Mutating a minibinder against L-carnitine dehydrogenase

The target was L-carnitine dehydrogenase from Pleomorphomonadaceae.

Target sequence: MTFPVPFVSAPASLESAWIDYNGHLNVAYYHVLFDRAVDDLFATLGLGPSYASRRRLSTFTVEAHVCYLAEVPVDSIVTVSSQLLAADPKRMHLFQEMHSVGSGTLHATCESLSLHVDLERRRACDYPPEIRQNIEMLLTAHAGLPVPERTGRSIALKKA

Starting binder sequence: HDDDRASVTISPRRVGDNRVEVTLRFRTANRDPEAVREFREEAREALEYFIARHGPAALEYLS

A model of the two together, with the target as the first chain:
């Protein structure tokens, strides 16, 4: 299995309900787009709704830091890139960028922390071996990417 | 190279036995009071989305 470097979600148009009265993307819906892009990446690792229903295990974002750099006009088509910065037995540390298709304008960045949770026990738990192997392969694939300049503004994996 | 118009941080904080506060901090360089008010309202909407989608896991993160 090979992974894109970085992972890039399919281009998306904006929904009219997401647009503020100034004709630009509402701040909340940057988070929606970043969150959907996390789901797109995690599907490649074997995570997501099917995993949750079969295994009763899921992932949740437990910290997020978004920098807003440029407004996104209503007619924009955007893409989100996702990079795995680090992982441990229960968590993944991610960095994402939102760009306009065409112009390449960097609109926003998102640094986030994802936690693996046992839905029946309602507590954090280790990734199963197959999922952990996929995460390690992704981490290795992304290891050659530059460390983003905006990394570490408020989020990091905490050492035990 | 840091051209931030604004930023939002959403983070959990333990505030008692088995209780977690999820807080939103926002920061903006914009000096227009009306723009700041609008940004704050939209950032609050982002927090509501986060709590609805991810809030249950915040307790487990800190346990």
């Amino acid at each position: 299995m090979t992974f894109p470097v970085p992972f890039v979600s399919a281009p998306a148009s904006l929904e009219s309900a997401w647009i503020d009265y100034n004709g630009h993307l509402n701040v909340a819906y940057y988070h929606v787009l970043f969150d959907r892009a996390v789901d797109d990446l995690f599907a490649t690792l074997g995570l997501g709704p099917s995993y949750a229903s079969r295994r009763r295990l899921s992932t949740f974002t437990v910290e997020a830091h978004v920098c807003y750099l440029a407004e996104v006009p209503v007619d924009s088509i955007v893409t989100v890139s996702s990079q795995l910065l680090a992982a441990d037995p229960k968590r993944m540390h991610l960095f994402q960028e939102m760009h306009s298709v065409g112009s390449g304008t960097l609109h926003a960045t998102c640094e986030s922390l994802s936690l693996h949770v046992d839905l029946e026990r309602r507590r954090a738990c280790d990734y199963p071996p197959e999922i952990r192997q996929n995460i390690e392969m992704l981490l290795t694939a992304h290891a050659g990417l530059p460390v983003p300049e905006r990394t570490g503004r408020s989020i990091a994996l905490k050492k035990a | 190279h840091d051209d931030d118009r604004a930023s939002v941080t959403i983070s959990p904080r333990r505030v008692g036995d088995n209780r977690v506060e999820v807080t939103l901090r926002f920061r903006t360089a914009n000096r227009d009071p009306e723009a700041v008010r609008e940004f704050r309202e939209e950032a609050r909407e982002a927090l509501e989305y986060f709590i609805a989608r991810h809030g249950p896991a915040a307790l487990e993160y800190l346990s």

All structures and outcomes here were computed, not measured.

The first design combined Ala46→Val and Tyr49→Leu in the binder's helix. Ala46 had rested against target Ala28 and His31, while Tyr49 touched target His31 and Val32 and hydrogen-bonded to Asp35. This variant was predicted to bind worse. No reliable pose emerged, but valine may have crowded a tight spot, and leucine lacked tyrosine's hydrogen-bonding hydroxyl.

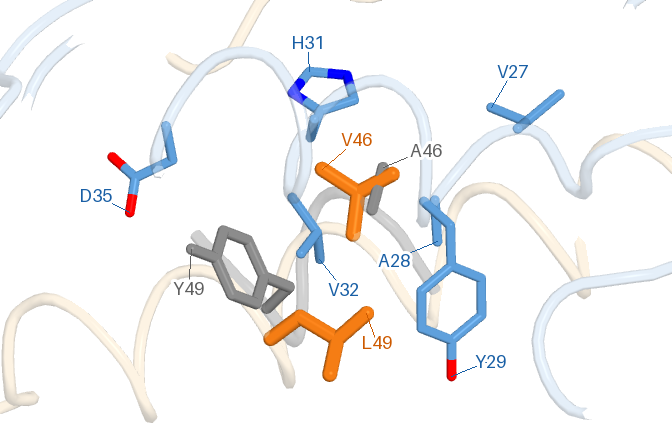
Ala46→Val and Tyr49→Leu, with old side chains gray, new ones orange, and target residues including Ala28, His31 and Asp35 blue. In every panel, a dashed line is a polar contact in that particular model; a bond that most other predictions lack is treated as absent in the text.

Next came Phe39→His and Glu60→Arg. Phe39 had contacted target Val27 and Tyr68, and Glu60 lay against target Arg122 and Arg123. Relative to the baseline, still the starting binder, the pair weakened the predicted association. The pose was uncertain; a more polar ring and a positive charge beside arginines were both plausible costs.

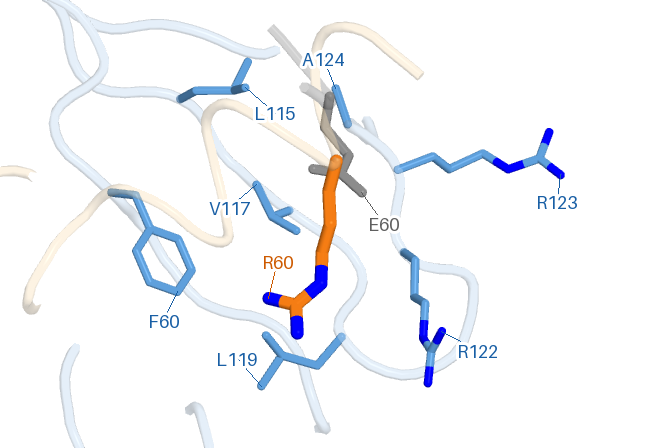
Glu60→Arg near target Arg122 and Arg123.

Arg5→Lys was paired with Glu42→Tyr. Arg5 had made a backbone hydrogen bond with target Tyr68 and a salt bridge with Glu71. Glu42 sat near target Asp20 and Asn26, hydrogen-bonding to Val27's backbone. The mutations were predicted to weaken binding. No dependable pose showed why, though tyrosine may have been too bulky.

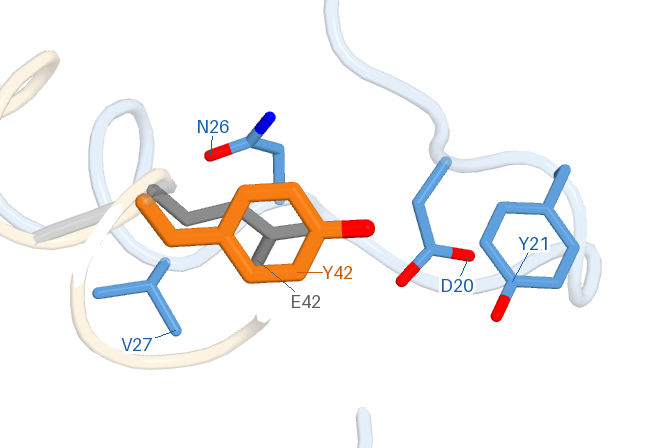
Glu42→Tyr near target Asp20, Asn26 and Val27.

Val8→Thr and Pro12→Met altered the binder's first strand. Val8 had paired with target Val66's backbone and touched Tyr68, while Pro12 only grazed target Val62 and Glu63. This variant was predicted to bind far better and became the baseline. Thr8 kept valine's contacts and added hydrogen bonds to target His31 and Tyr68. Met12 made a backbone hydrogen bond with target Val62. Proline lacks an amide hydrogen, so replacing it probably extended the strand pairing, though neither mutation was tested alone.

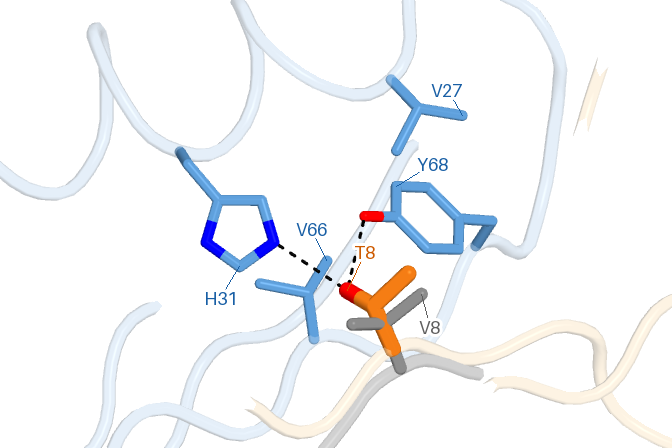
Val8→Thr with target His31, Val66 and Tyr68.

Asp2→Glu came with Glu42→Lys. Asp2 had brushed target Arg150 and Thr151, and Glu42 bonded to target Val27 despite the nearby negative Asp20. Relative to the baseline, the modelled association weakened. Lys42 formed a salt bridge with Asp20 but lost the Val27 hydrogen bond, and Glu2 approached the like-charged target Glu149. Either cost could have outweighed the new attraction.

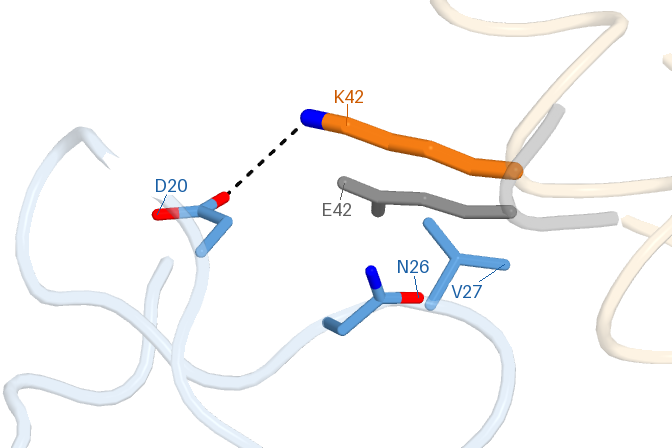
Glu42→Lys beside target Asp20 and Val27.

Ala6→Ser and Thr8→Ser changed residues that both leaned on target Tyr68. The pair was predicted to weaken binding. The serines retained the same contacts, leaving no clear explanation, although serine favors a strand less than threonine does.

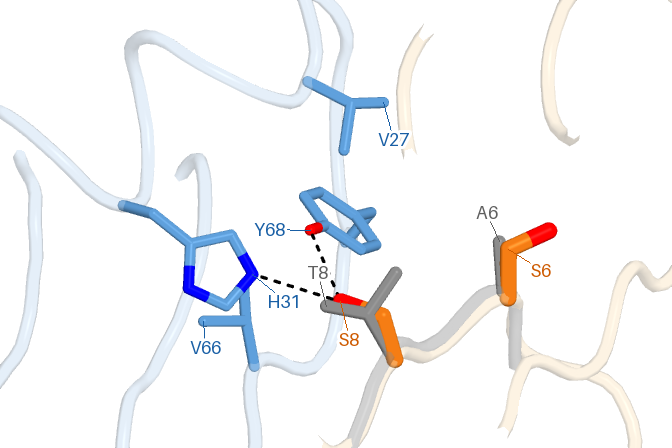
Ala6→Ser and Thr8→Ser with target His31, Val66 and Tyr68.

Glu38→Gln and Tyr61→Ala followed. In the baseline, Glu38 hydrogen-bonded to target Asn22, and Tyr61 had no consistent partner. This variant was predicted to bind better and became the new baseline. Gln38 lay against target Tyr21, and Ala61 against target Val117 and Arg123. Binder Leu62 reached target Leu115, while binder Glu60 and Asp3 gained salt bridges to target Arg122 and Arg153, respectively. Removing the large ring may have let the helix end settle, though Gln38 could also have contributed.

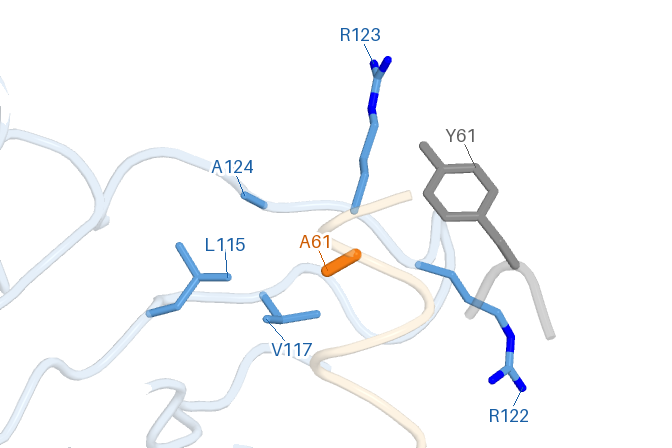
Tyr61→Ala near target Val117 and Arg123, with the old binder overlaid on the new pose.

Ala6→Gly removed a methyl group touching target Tyr68, and Glu42→Gln removed the charge near target Asp20. The predicted association stayed about level with the baseline, so neither was kept. Gly6 retained only its backbone bond, while Gln42 hydrogen-bonded to both Asp20 and target Val27's backbone. Both changes may simply have been minor.

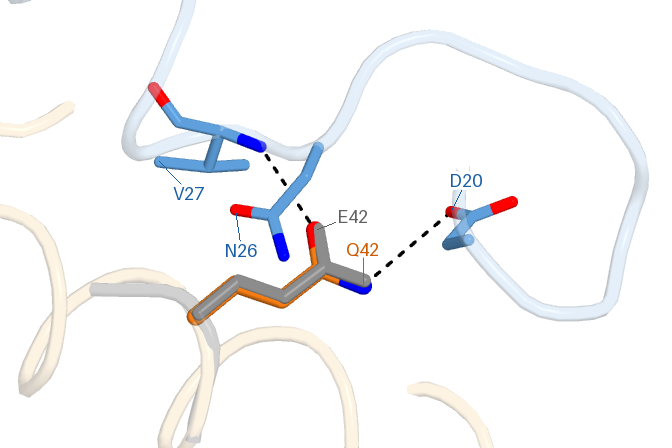
Glu42→Gln beside target Asp20, Asn26 and Val27.

Thr9→Ser was combined with Phe26→Val. Thr9 had hydrogen-bonded to target His65, while Phe26, on the binder's second strand, made no lasting target contact. Binding was predicted to remain about the same. Ser9 preserved the bond and Val26 stayed uninvolved, which probably explained the tolerance.

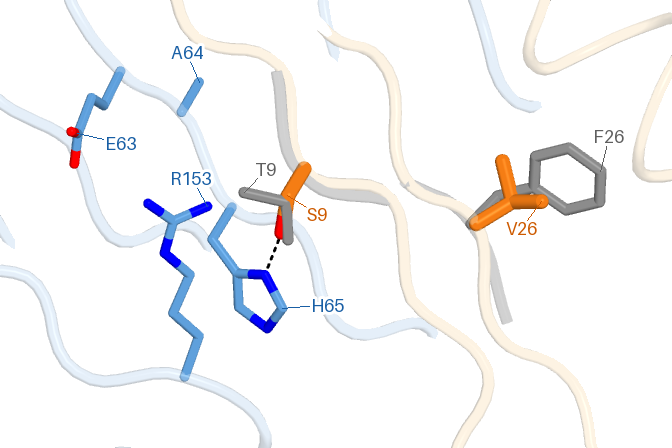
Thr9→Ser and Phe26→Val, shown with target Glu63 and His65.

Another design joined Thr9→Ser and Glu42→Gln, at residues bonded to target His65 and Val27, respectively. This variant was expected to bind about as well as the baseline. Both bonds survived, and Gln42's added bond to target Asp20 brought no evident benefit.

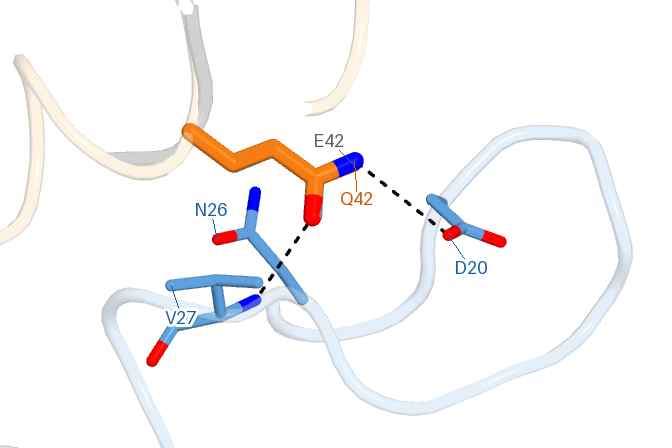
Glu42→Gln with target Asp20 and Val27.

Ser7→Thr, at a strand residue touching target Cys67, then accompanied Glu42→Gln beside target Asp20 and Val27. Relative to the baseline, the computed association hardly changed. Thr7 additionally touched target His65, and Gln42 again bonded to Asp20, suggesting that extra contacts need not add strength.

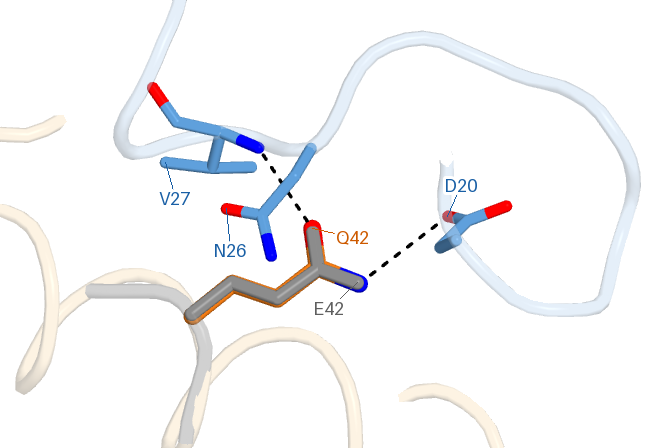
Glu42→Gln near target Asp20 and Asn26.

Ile10→Leu and Phe50→Leu reshaped hydrophobic side chains. Ile10 had touched target His31 and paired with Ala64's backbone, while Phe50 covered target Thr61 and Val62. The mutations were predicted to weaken binding. Leu10 kept the backbone bond but left His31, which Leu50 now touched instead of its former partners. Shape apparently mattered here, beyond hydrophobicity alone.

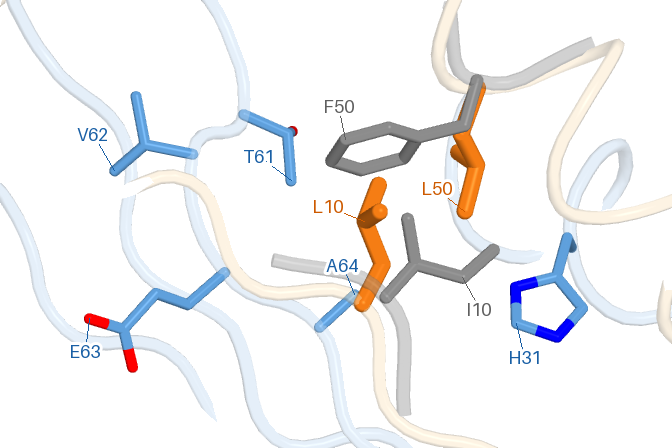
Ile10→Leu and Phe50→Leu with target His31, Thr61 and Val62.

Glu45→Met and Ala57→Leu changed helix residues that had hydrogen-bonded to target Asn26 and touched target Phe60, respectively. This variant was predicted to bind about the same. Met45 rested against Asn26 without the bond, and Leu57 reached target Val117 as well as Phe60. Gains and losses may have balanced.

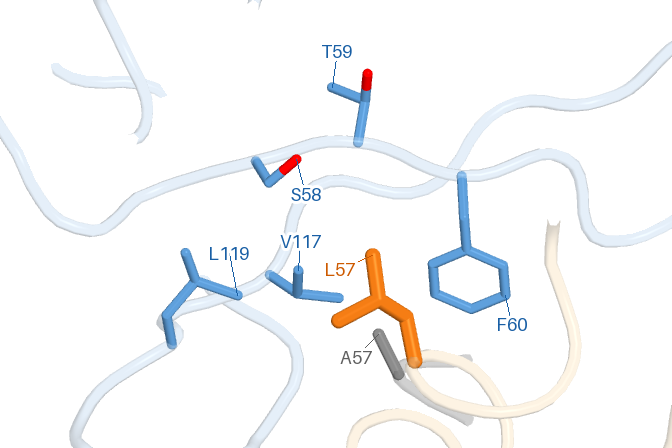
Ala57→Leu near target Phe60 and Val117.

Arg5→Ile was tried with Ser7→Thr. In the baseline, Arg5 touched target Leu69 and bonded to its backbone, and Ser7 touched target Cys67. The pair left the modelled association essentially unaltered. Ile5 contacted target Leu69 and Ala70 and paired with Tyr68's backbone, while Thr7 added target His65. Arginine's charge thus seemed dispensable.

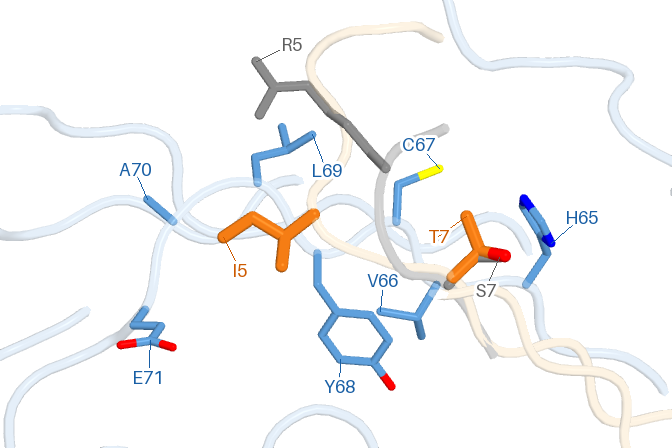
Arg5→Ile and Ser7→Thr along target His65 through Glu71.

Ser7→Thr, beside target Cys67, next came with Glu60→Gln, at a residue salt-bridged to target Arg122. Binding was predicted to be roughly unchanged. Thr7 again reached target His65, while Gln60 only skimmed the surface, suggesting that the salt bridge contributed little.

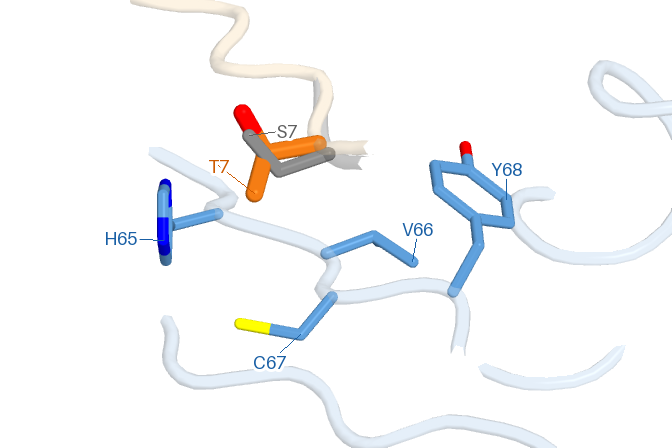
Ser7→Thr with target His65 and Cys67.

Ile10→Phe and Gln38→Phe introduced rings where the binder had touched target His31 and Tyr21, respectively. This variant was predicted to bind far worse. Phe10 left His31 for target Val62, binder Phe50 made the opposite switch, and Phe38 contacted target Asp20 and Tyr21. The ring at position 10 may have disrupted the central packing, although a nonpolar ring against Asp20 could also have hurt.

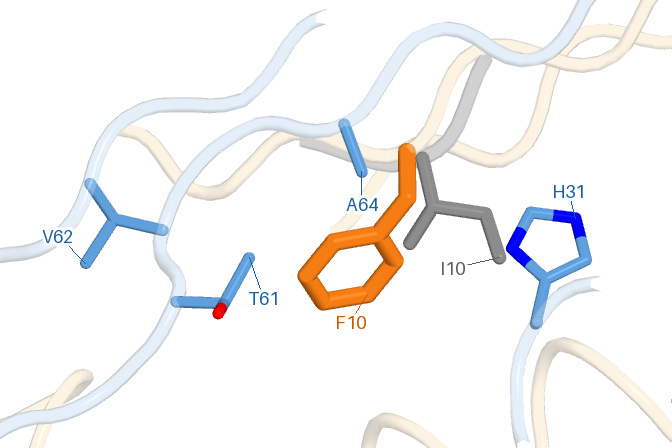
Ile10→Phe near target His31, Val62 and Ala64.

Glu42→Ser and Leu62→Val shortened side chains. Glu42 had engaged target Asn26 and Val27, and Leu62 touched target Leu115. Relative to the baseline, the predicted association weakened. Ser42 still touched Val27 but lost the hydrogen bond and the Asn26 contact, and binder Val62 had no stable partner. Either replacement may have been too short.

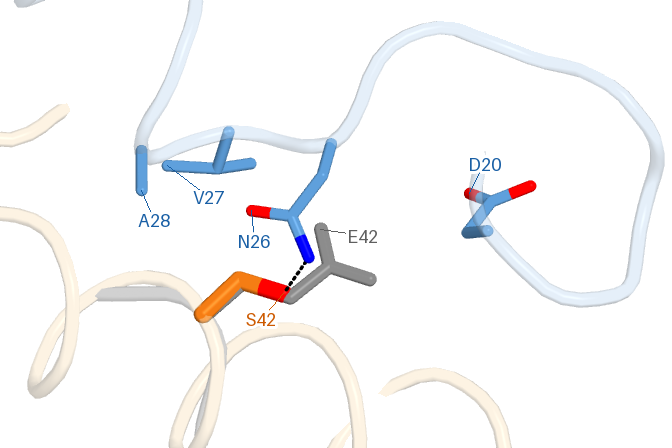
Glu42→Ser beside target Asn26 and Val27.

Asp3→Gln, at a loop residue salt-bridged to target Arg153, was combined with Glu42→Gln near target Asp20 and Val27. The pair was predicted to leave binding about the same. Gln3 lost steady contact, and Gln42 bonded to both Asp20 and Val27. The loop's salt bridge, also absent from several other neutral designs, was probably peripheral.

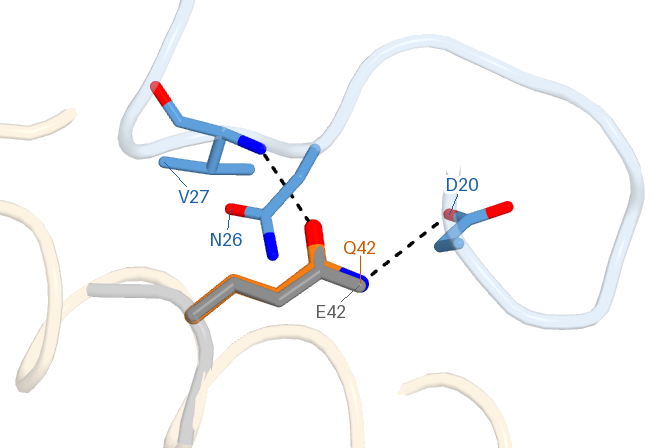
Glu42→Gln with target Asp20, Asn26 and Val27.

Thr9→Val came with Ala61→Val. Thr9 had hydrogen-bonded to target His65, and Ala61 sat against target Val117 and Arg123. This variant was predicted to bind worse. Val9 touched target Glu63 and His65 without the bond, and Val61 additionally contacted target Phe60 and Ala124. The missing hydroxyl or crowding at the helix end could have been responsible.

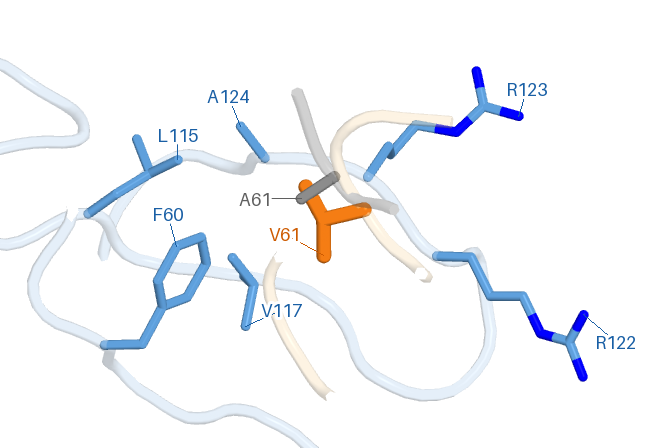
Ala61→Val among target Phe60, Val117, Arg123 and Ala124.

The best design overall carried Val8→Thr, Pro12→Met, Glu38→Gln and Tyr61→Ala. Its interface was modelled with confidence, and it was predicted to bind far better than the start.

Final binder sequence: HDDDRASTTISMRRVGDNRVEVTLRFRTANRDPEAVRQFREEAREALEYFIARHGPAALEALS

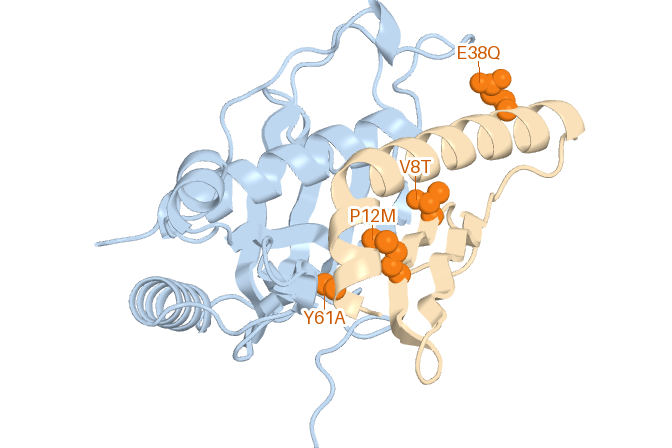
The final complex, with the target pale blue, the binder pale orange and the mutated side chains as orange spheres.

The predictions favored a binder strand pairing along the target's backbone from Val62 to Tyr68. The preferred strand had threonine at position 8, a hydroxyl at 9, isoleucine at 10 and a residue capable of backbone pairing at 12, here methionine. On the binder's helix, they favored glutamate or glutamine at 42 to reach target Val27's backbone, alanine at 46 and 61, aromatic rings at 39, 49 and 50, and leucine at 62. Binder Arg53 and His54 also engaged target Asp35 but were never varied. Binder positions 3, 7, 26, 45 and 57 tolerated the changes tried.

Because mutations came in pairs, each preference remained an inference. With that caution, the predictions argued against proline at binder position 12, leucine or phenylalanine at 10, tyrosine, lysine or serine at 42, extra bulk at 46 or 61, and a positive charge at 60 facing the target's arginines.